Target, acylphosphatase from Gordonia sp.: MSATQQRLTAWVHGHVQGVGFRWWTRSRALELGLVGYAANQADGRVLVVAEGPRADLDQLVDWLRNGNTPGQVTLVVDDFSVARRDLQGFHER

Starting antibody Fv, numbered sequentially along each chain: VH: EVQLQQSGPELVKPGASVKMSCKASGYGFTVTPSHWVKQKPGQGLEWIGYIFPYFGFTKYNEKFKGKATLTSDKSSSTAYMELSSLTSEDSAVYYCARGFSGLYWGQGTLVTVSA VL: DIVMTQSPATLSVTPGDRVSLSCRASQSIGRNLHWYRQKSHESPRLLIKYASTLLSGIPSRFSGSGSGSDFTLSINSVEPEDVGVYYCQNDRKIPLTFGSGTKLEIK

Folding the sequences together gives this model.
Amino acid sequence: MSATQQRLTAWVHGHVQGVGFRWWTRSRALELGLVGYAANQADGRVLVVAEGPRADLDQLVDWLRNGNTPGQVTLVVDDFSVARRDLQGFHER
Amino acid sequence: EVQLQQSGPELVKPGASVKMSCKASGYGFTVTPSHWVKQKPGQGLEWIGYIFPYFGFTKYNEKFKGKATLTSDKSSSTAYMELSSLTSEDSAVYYCARGFSGLYWGQGTLVTVSA
Amino acid sequence: DIVMTQSPATLSVTPGDRVSLSCRASQSIGRNLHWYRQKSHESPRLLIKYASTLLSGIPSRFSGSGSGSDFTLSINSVEPEDVGVYYCQNDRKIPLTFGSGTKLEIK
Repeated sequence: MSATQQRLTAWVHGHVQGVGFRWWTRSRALELGLVGYAANQADGRVLVVAEGPRADLDQLVDWLRNGNTPGQVTLVVDDFSVARRDLQGFHER
Repeated sequence: EVQLQQSGPELVKPGASVKMSCKASGYGFTVTPSHWVKQKPGQGLEWIGYIFPYFGFTKYNEKFKGKATLTSDKSSSTAYMELSSLTSEDSAVYYCARGFSGLYWGQGTLVTVSA
Repeated sequence: DIVMTQSPATLSVTPGDRVSLSCRASQSIGRNLHWYRQKSHESPRLLIKYASTLLSGIPSRFSGSGSGSDFTLSINSVEPEDVGVYYCQNDRKIPLTFGSGTKLEIK
């Protein structure tokens, strides 16, 4: 019996580029068994897209907001949708 | 095979500085944080800080700002910690460790500060 | 700083005993809690990540549980090789902080 898959789209604001944030995010996501990516945005944000069971995605969002992240996260705007199942692995982009 | 090889023991005088090294192999050193942790004899563990070598980005425990300086050399996969203005309170084993969450530790460097 | 309180300070047991080591955080840290064992004259070794995830190569007699502020490391049948000091570690916020340790020893 497999858990229902969902898709997280999270916009991470703050001093989050040039500090290793995407690599930390990848490490945490892989430990949670999630697939997706973390990508720098031209405006200084990081976009995090992840798919997996809702409980594991919730742990990732909690870590992004409240965990020991590099740099300084000031705001996370998250959204959940139906998994597209078009992702493999977890990559920094 | 992942390895962290730390430099040997140091016997130093109060007021001096010491710089120790941690040579890494077997993993992506430049994109993995290197941490440093203090353990006084027979006592617990105190986190000093980390460096993310790719950017040279550091974070310090506020308690160790001004005491410890973390640097790295990407070409030799080596992390460094310098301790300044040594006192007897600085006598300890200092560990380097790697990891994003949960740490994998080197063998430690003993520093003894003696008049 | 998040204070990690471990109890008991020392636990003396007979091989084969089931033991539990307690770790309490001064505020909620979710599941951002790791466990280490340090044998005499050795560096700490990571045993459990995120409260309950057992690392590869660690015997299955070890387990971890808890979330929020109360955590437990259990050994379901202690072996002589399990002696050492066990530390819990906060990984929720910097500074990363460790408990004072629980010394496990054999009678």

All structures and binding outcomes here are computed predictions, and none has been measured.

## Round 1

Does heavy-chain F55Y compromise binding relative to the starting design?

Prediction: No, it roughly matches it. Heavy-chain Phe55 rests against target Gly18, Val19, Gly20 and Trp23. Tyrosine keeps the first two contacts and gains a hydrogen bond to target Arg22, which may offset the lost packing. The starting design remains the current lead.

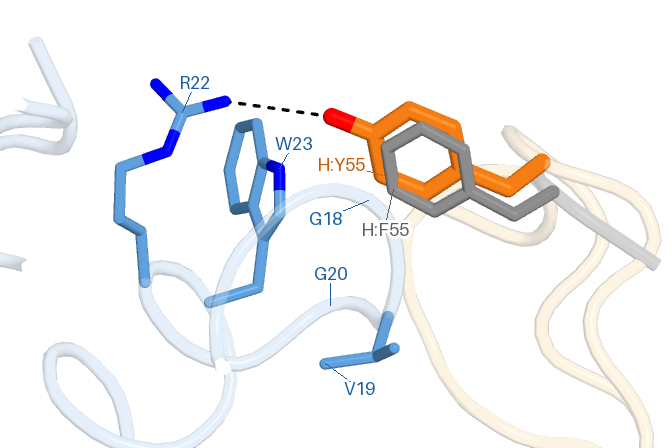
Heavy-chain F55Y, with the old side chain gray, the new one orange, and target Gly18, Val19, Gly20, Arg22 and Trp23 blue. In every panel, a dashed line is a polar contact in that particular model; the text counts only contacts that most of the models share.

## Round 2

How should heavy-chain F100I + light-chain R92L rank against the current lead?

Prediction: Far below it. Heavy-chain Ile100 still meets target Trp23 and Trp24, but loses the Ser27 contact and a backbone hydrogen bond to Trp24. Light-chain Leu92 trades a salt bridge with target Asp62 and contact with Asn66 for packing against Trp63. New contacts elsewhere do not compensate, and either change could be responsible.

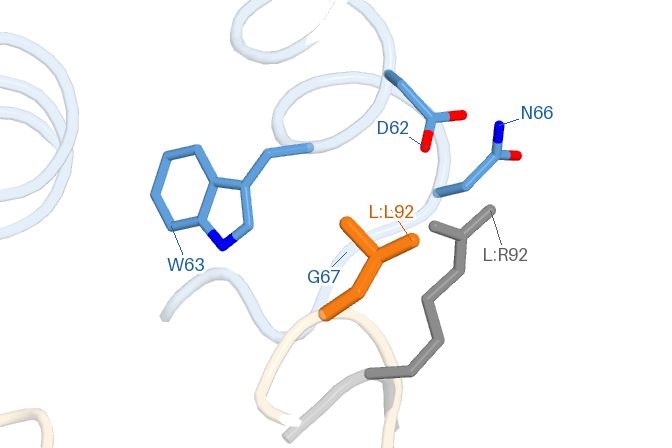
Light-chain R92L beside target Asp62, Trp63, Asn66 and Gly67.

## Round 3

If heavy-chain F52N + S101Y were the only difference from the current lead, would binding remain the same?

Prediction: No, it would decrease sharply. Heavy-chain Phe52 lies against target Gly20, Trp23 and Trp24, while Ser101 only grazes target Glu31. The variant cannot be placed reliably, so lost aromatic packing and crowding by the new tyrosine are only possible explanations.

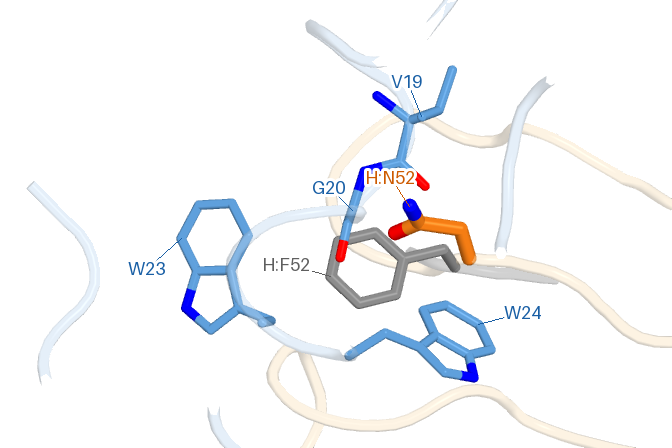
Heavy-chain F52N laid onto the earlier pose, with target Val19, Gly20, Trp23 and Trp24.

## Round 4

Would light-chain D91S be a gain or a loss for binding?

Prediction: A large loss. Light-chain Asp91 hydrogen-bonds to target Asn68, and with serine no dependable binding pose emerges. Serine can also form hydrogen bonds, but it is shorter and uncharged, suggesting that this site needs aspartate's reach or negative charge.

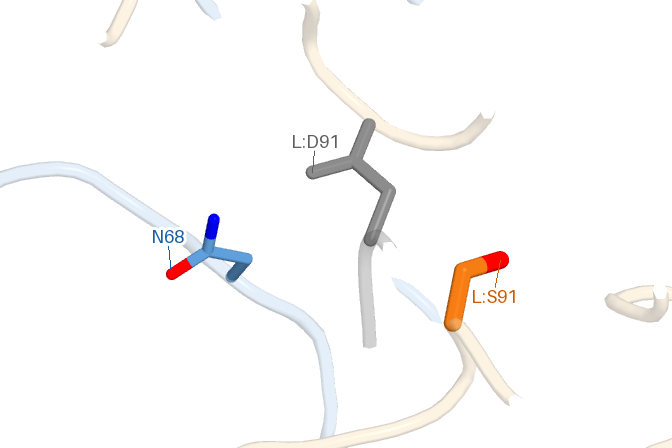
Light-chain D91S beside target Asn68.

## Round 5

Does heavy-chain Y50F + F52L compromise binding relative to the current lead?

Prediction: Yes, severely. Both original rings touch target Trp24, and heavy-chain Phe52 also meets target Gly20 and Trp23. The changes remove a hydroxyl and replace a flat ring with a branched side chain, which may fit the tryptophans less well. The resulting pose is uncertain, and the two effects cannot be separated.

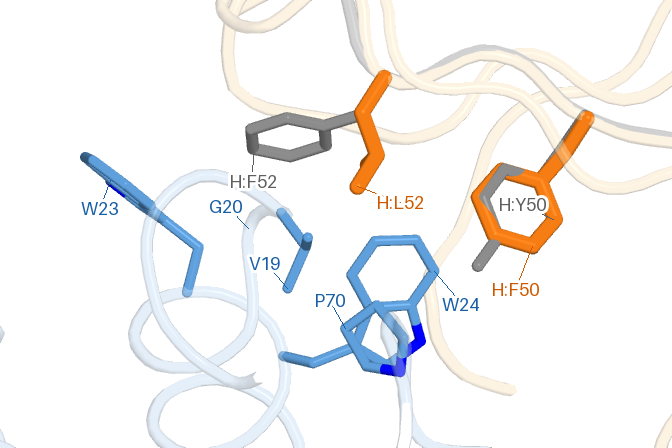
Heavy-chain Y50F + F52L laid onto the earlier pose, with target Gly20, Trp23, Trp24 and Pro70.

## Round 6

Where should light-chain N32G rank against the current lead?

Prediction: Above it. Light-chain Asn32 only brushes target Gly67, and glycine makes no consistent contact, so the contacts do not explain the gain. Removing the side chain might give the neighboring loops room to settle. This variant becomes the current lead.

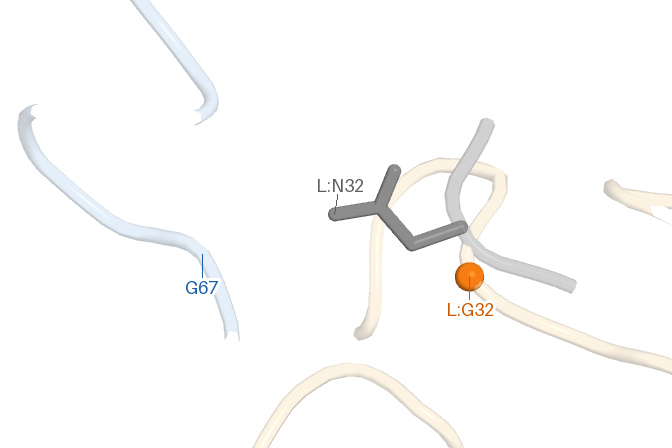
Light-chain N32G near target Gly67.

## Round 7

With heavy-chain P33Y + light-chain Y50H as the only difference from the current lead, would binding stay the same?

Prediction: No, it would fall steeply. Heavy-chain Pro33 sits against target Trp24, and light-chain Tyr50 against target Arg28 and Glu31. The variant has no trustworthy pose. Tyrosine may be too bulky for the first site, or histidine too small to cover the second.

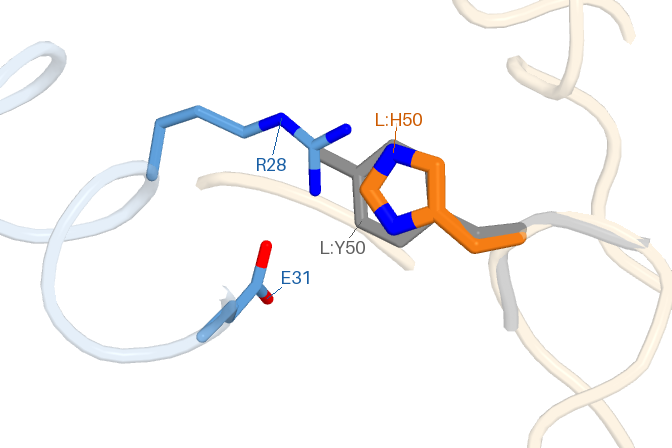
Light-chain Y50H laid onto the earlier pose, with target Arg28 and Glu31.

## Round 8

Would heavy-chain F52H + light-chain Y50R be a gain or a loss?

Prediction: A large loss. Heavy-chain His52 only skims target Trp23, where phenylalanine covered Gly20, Trp23 and Trp24. Light-chain Arg50 keeps target Glu31 but loses Arg28, perhaps through charge repulsion, and light-chain Asp91 loses its bond to target Asn68. Gains elsewhere, including a salt bridge from light-chain Arg31 to target Asp56, do not rescue the pair.

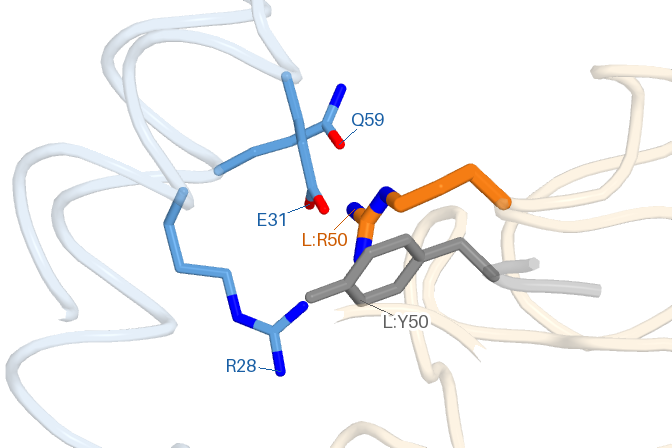
Light-chain Y50R with target Arg28, Glu31 and Gln59.

## Round 9

Does light-chain R92G compromise binding relative to the current lead?

Prediction: Yes, it does. Light-chain Arg92 forms a salt bridge with target Asp62 and hydrogen bonds to the backbones of Asn66 and Asn68. Glycine leaves only glancing contacts, and light-chain Asp91 loses its bond to target Asn68. Although heavy-chain Tyr50 gains bonds to the target backbone at Asn68 and Thr69, removing the arginine appears to loosen an anchor.

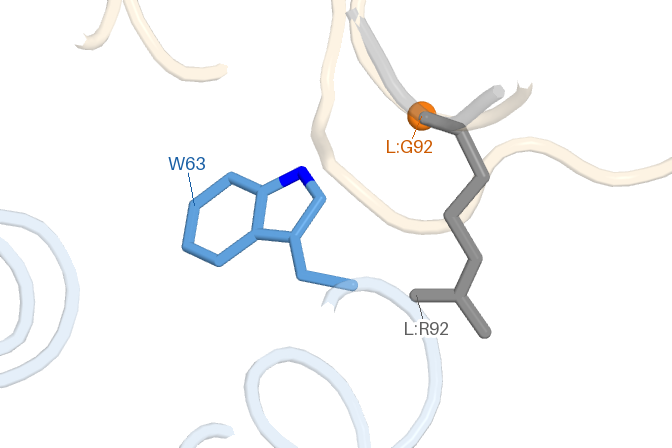
Light-chain R92G near target Trp63, with the old binder laid onto the new pose.

## Round 10

How should light-chain K49V + L96H rank against the current lead?

Prediction: Far below it. Light-chain Lys49, a framework residue, forms a salt bridge with target Glu31 that valine cannot make. Light-chain Leu96 scarcely reaches target Asn68. Losing the charge pair is a plausible cause, but the variant has no reliable pose and the histidine may also contribute.

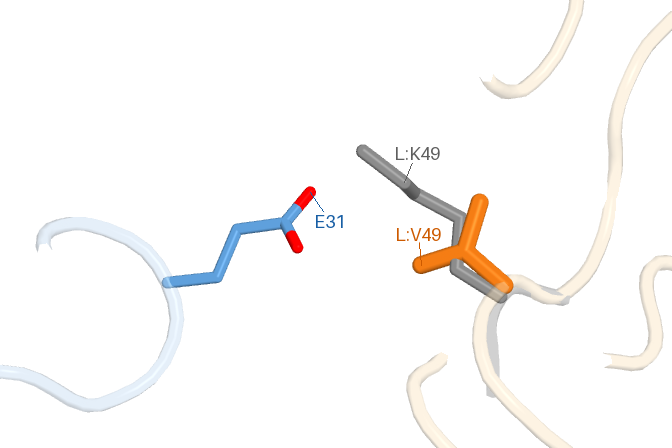
Light-chain K49V laid onto the earlier pose, beside target Glu31.

## Round 11

If the current lead differed only by light-chain D91K + K93R, would binding remain the same?

Prediction: No, it would drop greatly. D91K puts a long, positive side chain where aspartate bonded to target Asn68. K93R keeps its charge at a position only lightly touching target Asn66 and Asn68. The charge reversal is the likelier cause, though it is not isolated and the variant's placement is uncertain.

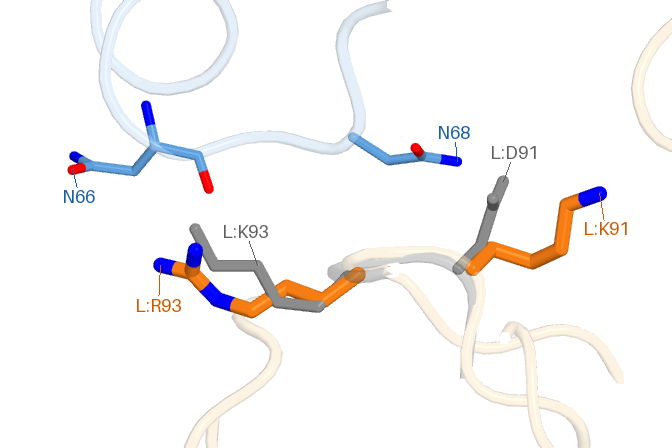
Light-chain D91K + K93R laid onto the earlier pose, with target Asn66 and Asn68.

## Round 12

Would heavy-chain F57Q be a gain or a loss for binding?

Prediction: A large loss. Heavy-chain Phe57 makes a hydrophobic contact with Val19 in a target loop. Glutamine gives this up and only brushes target Gly71, so its flexible, polar side chain apparently finds nothing to replace the packing.

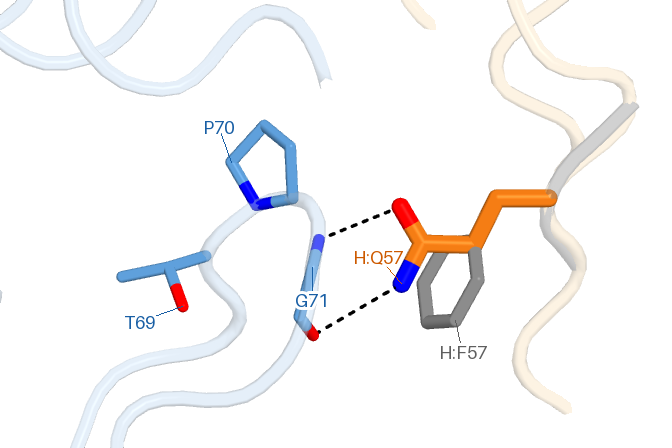
Heavy-chain F57Q near target Thr69, Pro70 and Gly71, with the old binder laid onto the new pose.

## Round 13

Does heavy-chain F55L + light-chain I94V compromise binding relative to the current lead?

Prediction: Yes, greatly. Heavy-chain Leu55 keeps target Gly18 and Val19 but loses Gly20 and Trp23, as tyrosine did, this time without a bond to Arg22. The shorter light-chain Val94 hardly reaches target Asn68, where isoleucine rested. Either loss of packing could matter.

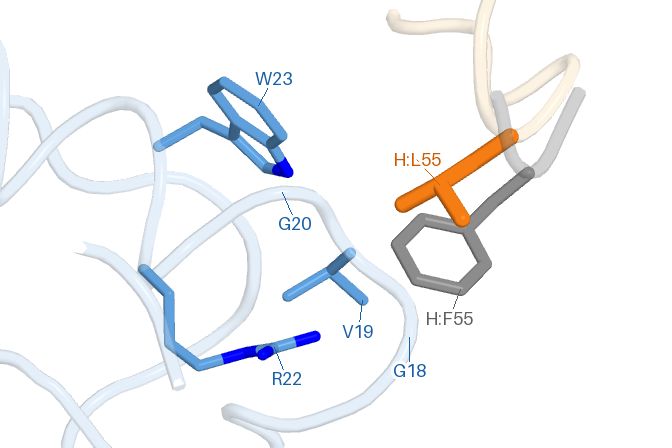
Heavy-chain F55L with target Gly18, Val19, Gly20, Arg22 and Trp23.

## Round 14

How should light-chain D91S rank against the current lead, now that both carry light-chain N32G?

Prediction: Far below it. As in round 4, replacing the aspartate that bonds to target Asn68 leaves no convincing pose. The preference for aspartate seems to hold with either residue at light-chain position 32.

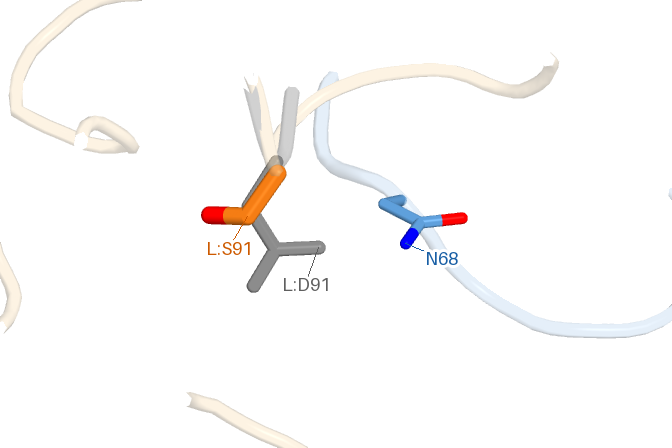
Light-chain D91S laid onto the earlier pose, beside target Asn68.

## Round 15

If heavy-chain F57N were the only difference from the current lead, would binding remain the same?

Prediction: No, it would increase. Heavy-chain Asn57 keeps the contact with target Val19 and adds a hydrogen bond to its backbone. Glutamine offered the same amide on a side chain one carbon longer, so length probably decides whether the bond can form. This variant becomes the current lead.

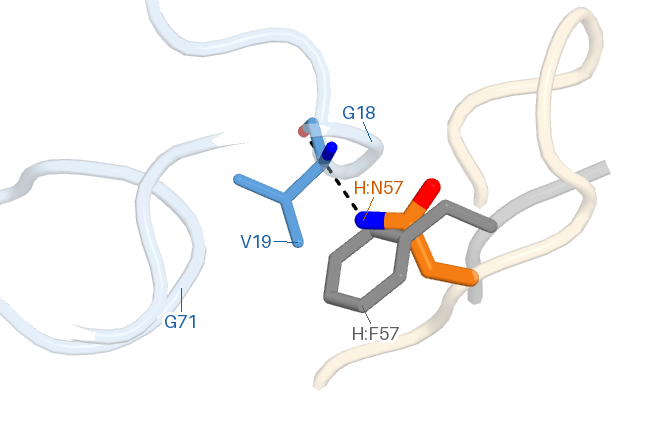
Heavy-chain F57N with target Gly18, Val19 and Gly71.

## Round 16

Would heavy-chain N57I be a gain or a loss?

Prediction: A loss. Isoleucine still touches target Val19, but its side chain cannot hydrogen-bond. Heavy-chain Lys59 also loses its bond to the target Gly71 backbone, and light-chain Ile94 its contact with target Asn68. This supports the idea that asparagine's advantage lies in its polar bond.

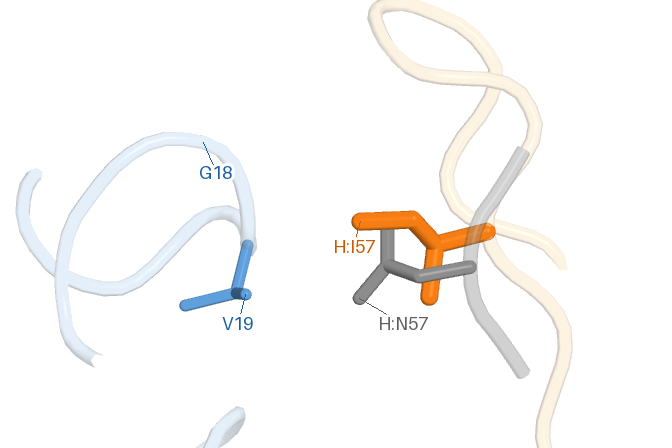
Heavy-chain N57I beside target Gly18 and Val19.

## Round 17

Does heavy-chain Y54K + light-chain R92Y compromise binding relative to the current lead?

Prediction: No, it is an improvement. Heavy-chain Tyr54 had no stable contact, whereas Lys54 lies against target Trp23, whose ring can suit a long, positively charged side chain. Light-chain Tyr92 replaces the salt bridge to target Asp62 with a hydrogen bond, packs against Asp62, Trp63 and Gly67 instead of Asn66, and keeps the backbone bond to Asn68.

Elsewhere, heavy-chain Phe100 and light-chain Tyr50 gain hydrogen bonds to target Arg28, while heavy-chain Pro33, Tyr50 and Phe52 lose contact with target Trp24. Neither change can be credited alone, and both are carried forward.

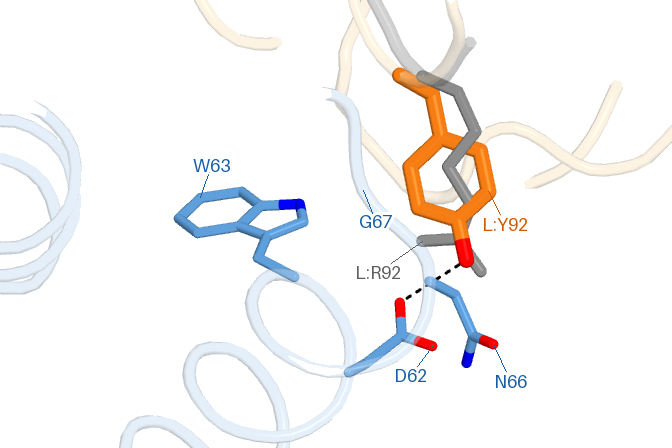
Light-chain R92Y with target Asp62, Trp63, Asn66 and Gly67.

## What the target wants

The best design carries heavy-chain Y54K + F57N and light-chain N32G + R92Y. It is predicted to bind far better than the start, with a confidently modelled interface.

Final sequence: VH: EVQLQQSGPELVKPGASVKMSCKASGYGFTVTPSHWVKQKPGQGLEWIGYIFPKFGNTKYNEKFKGKATLTSDKSSSTAYMELSSLTSEDSAVYYCARGFSGLYWGQGTLVTVSA VL: DIVMTQSPATLSVTPGDRVSLSCRASQSIGRGLHWYRQKSHESPRLLIKYASTLLSGIPSRFSGSGSGSDFTLSINSVEPEDVGVYYCQNDYKIPLTFGSGTKLEIK

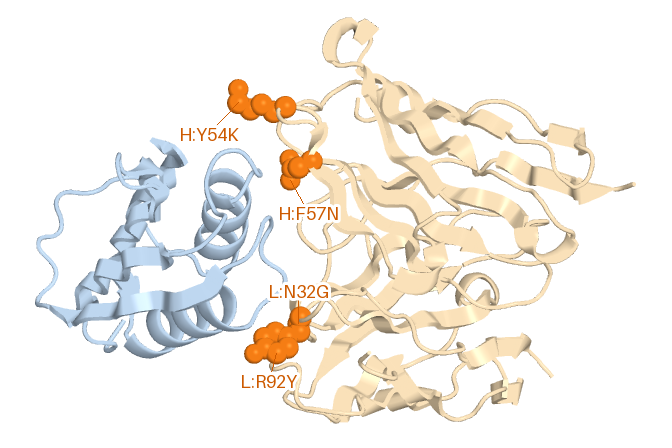
The final complex, with the target pale blue, the binder pale orange and side chains that differ from the start as orange spheres.

Around target Gly18 to Trp24, the predictions favor aromatic rings at heavy-chain positions 52, 55 and 100. Smaller replacements there always fare much worse, though each comes with a second change. At heavy-chain position 57 they favor asparagine, whose short amide reaches the target Val19 backbone, over phenylalanine, isoleucine and glutamine. Nearby, heavy-chain Lys59 bonds to the target backbone at Thr69 and Gly71, but is never varied.

On the light chain, the predictions clearly favor Asp91, which bonds to target Asn68 and, in the final model, pairs with Arg28. They also support keeping positive Lys49 and aromatic Tyr50 opposite target Glu31 and Arg28, on the evidence of paired changes. Light-chain position 32 does better as glycine, and position 92 seems to suit a large side chain able to bond to target Asp62, with tyrosine doing best alongside heavy-chain Lys54.

The predictions argue against shrinking the aromatic contacts, removing the acid at light-chain position 91, stripping the side chain from position 92, or adding a polar group that cannot reach a partner.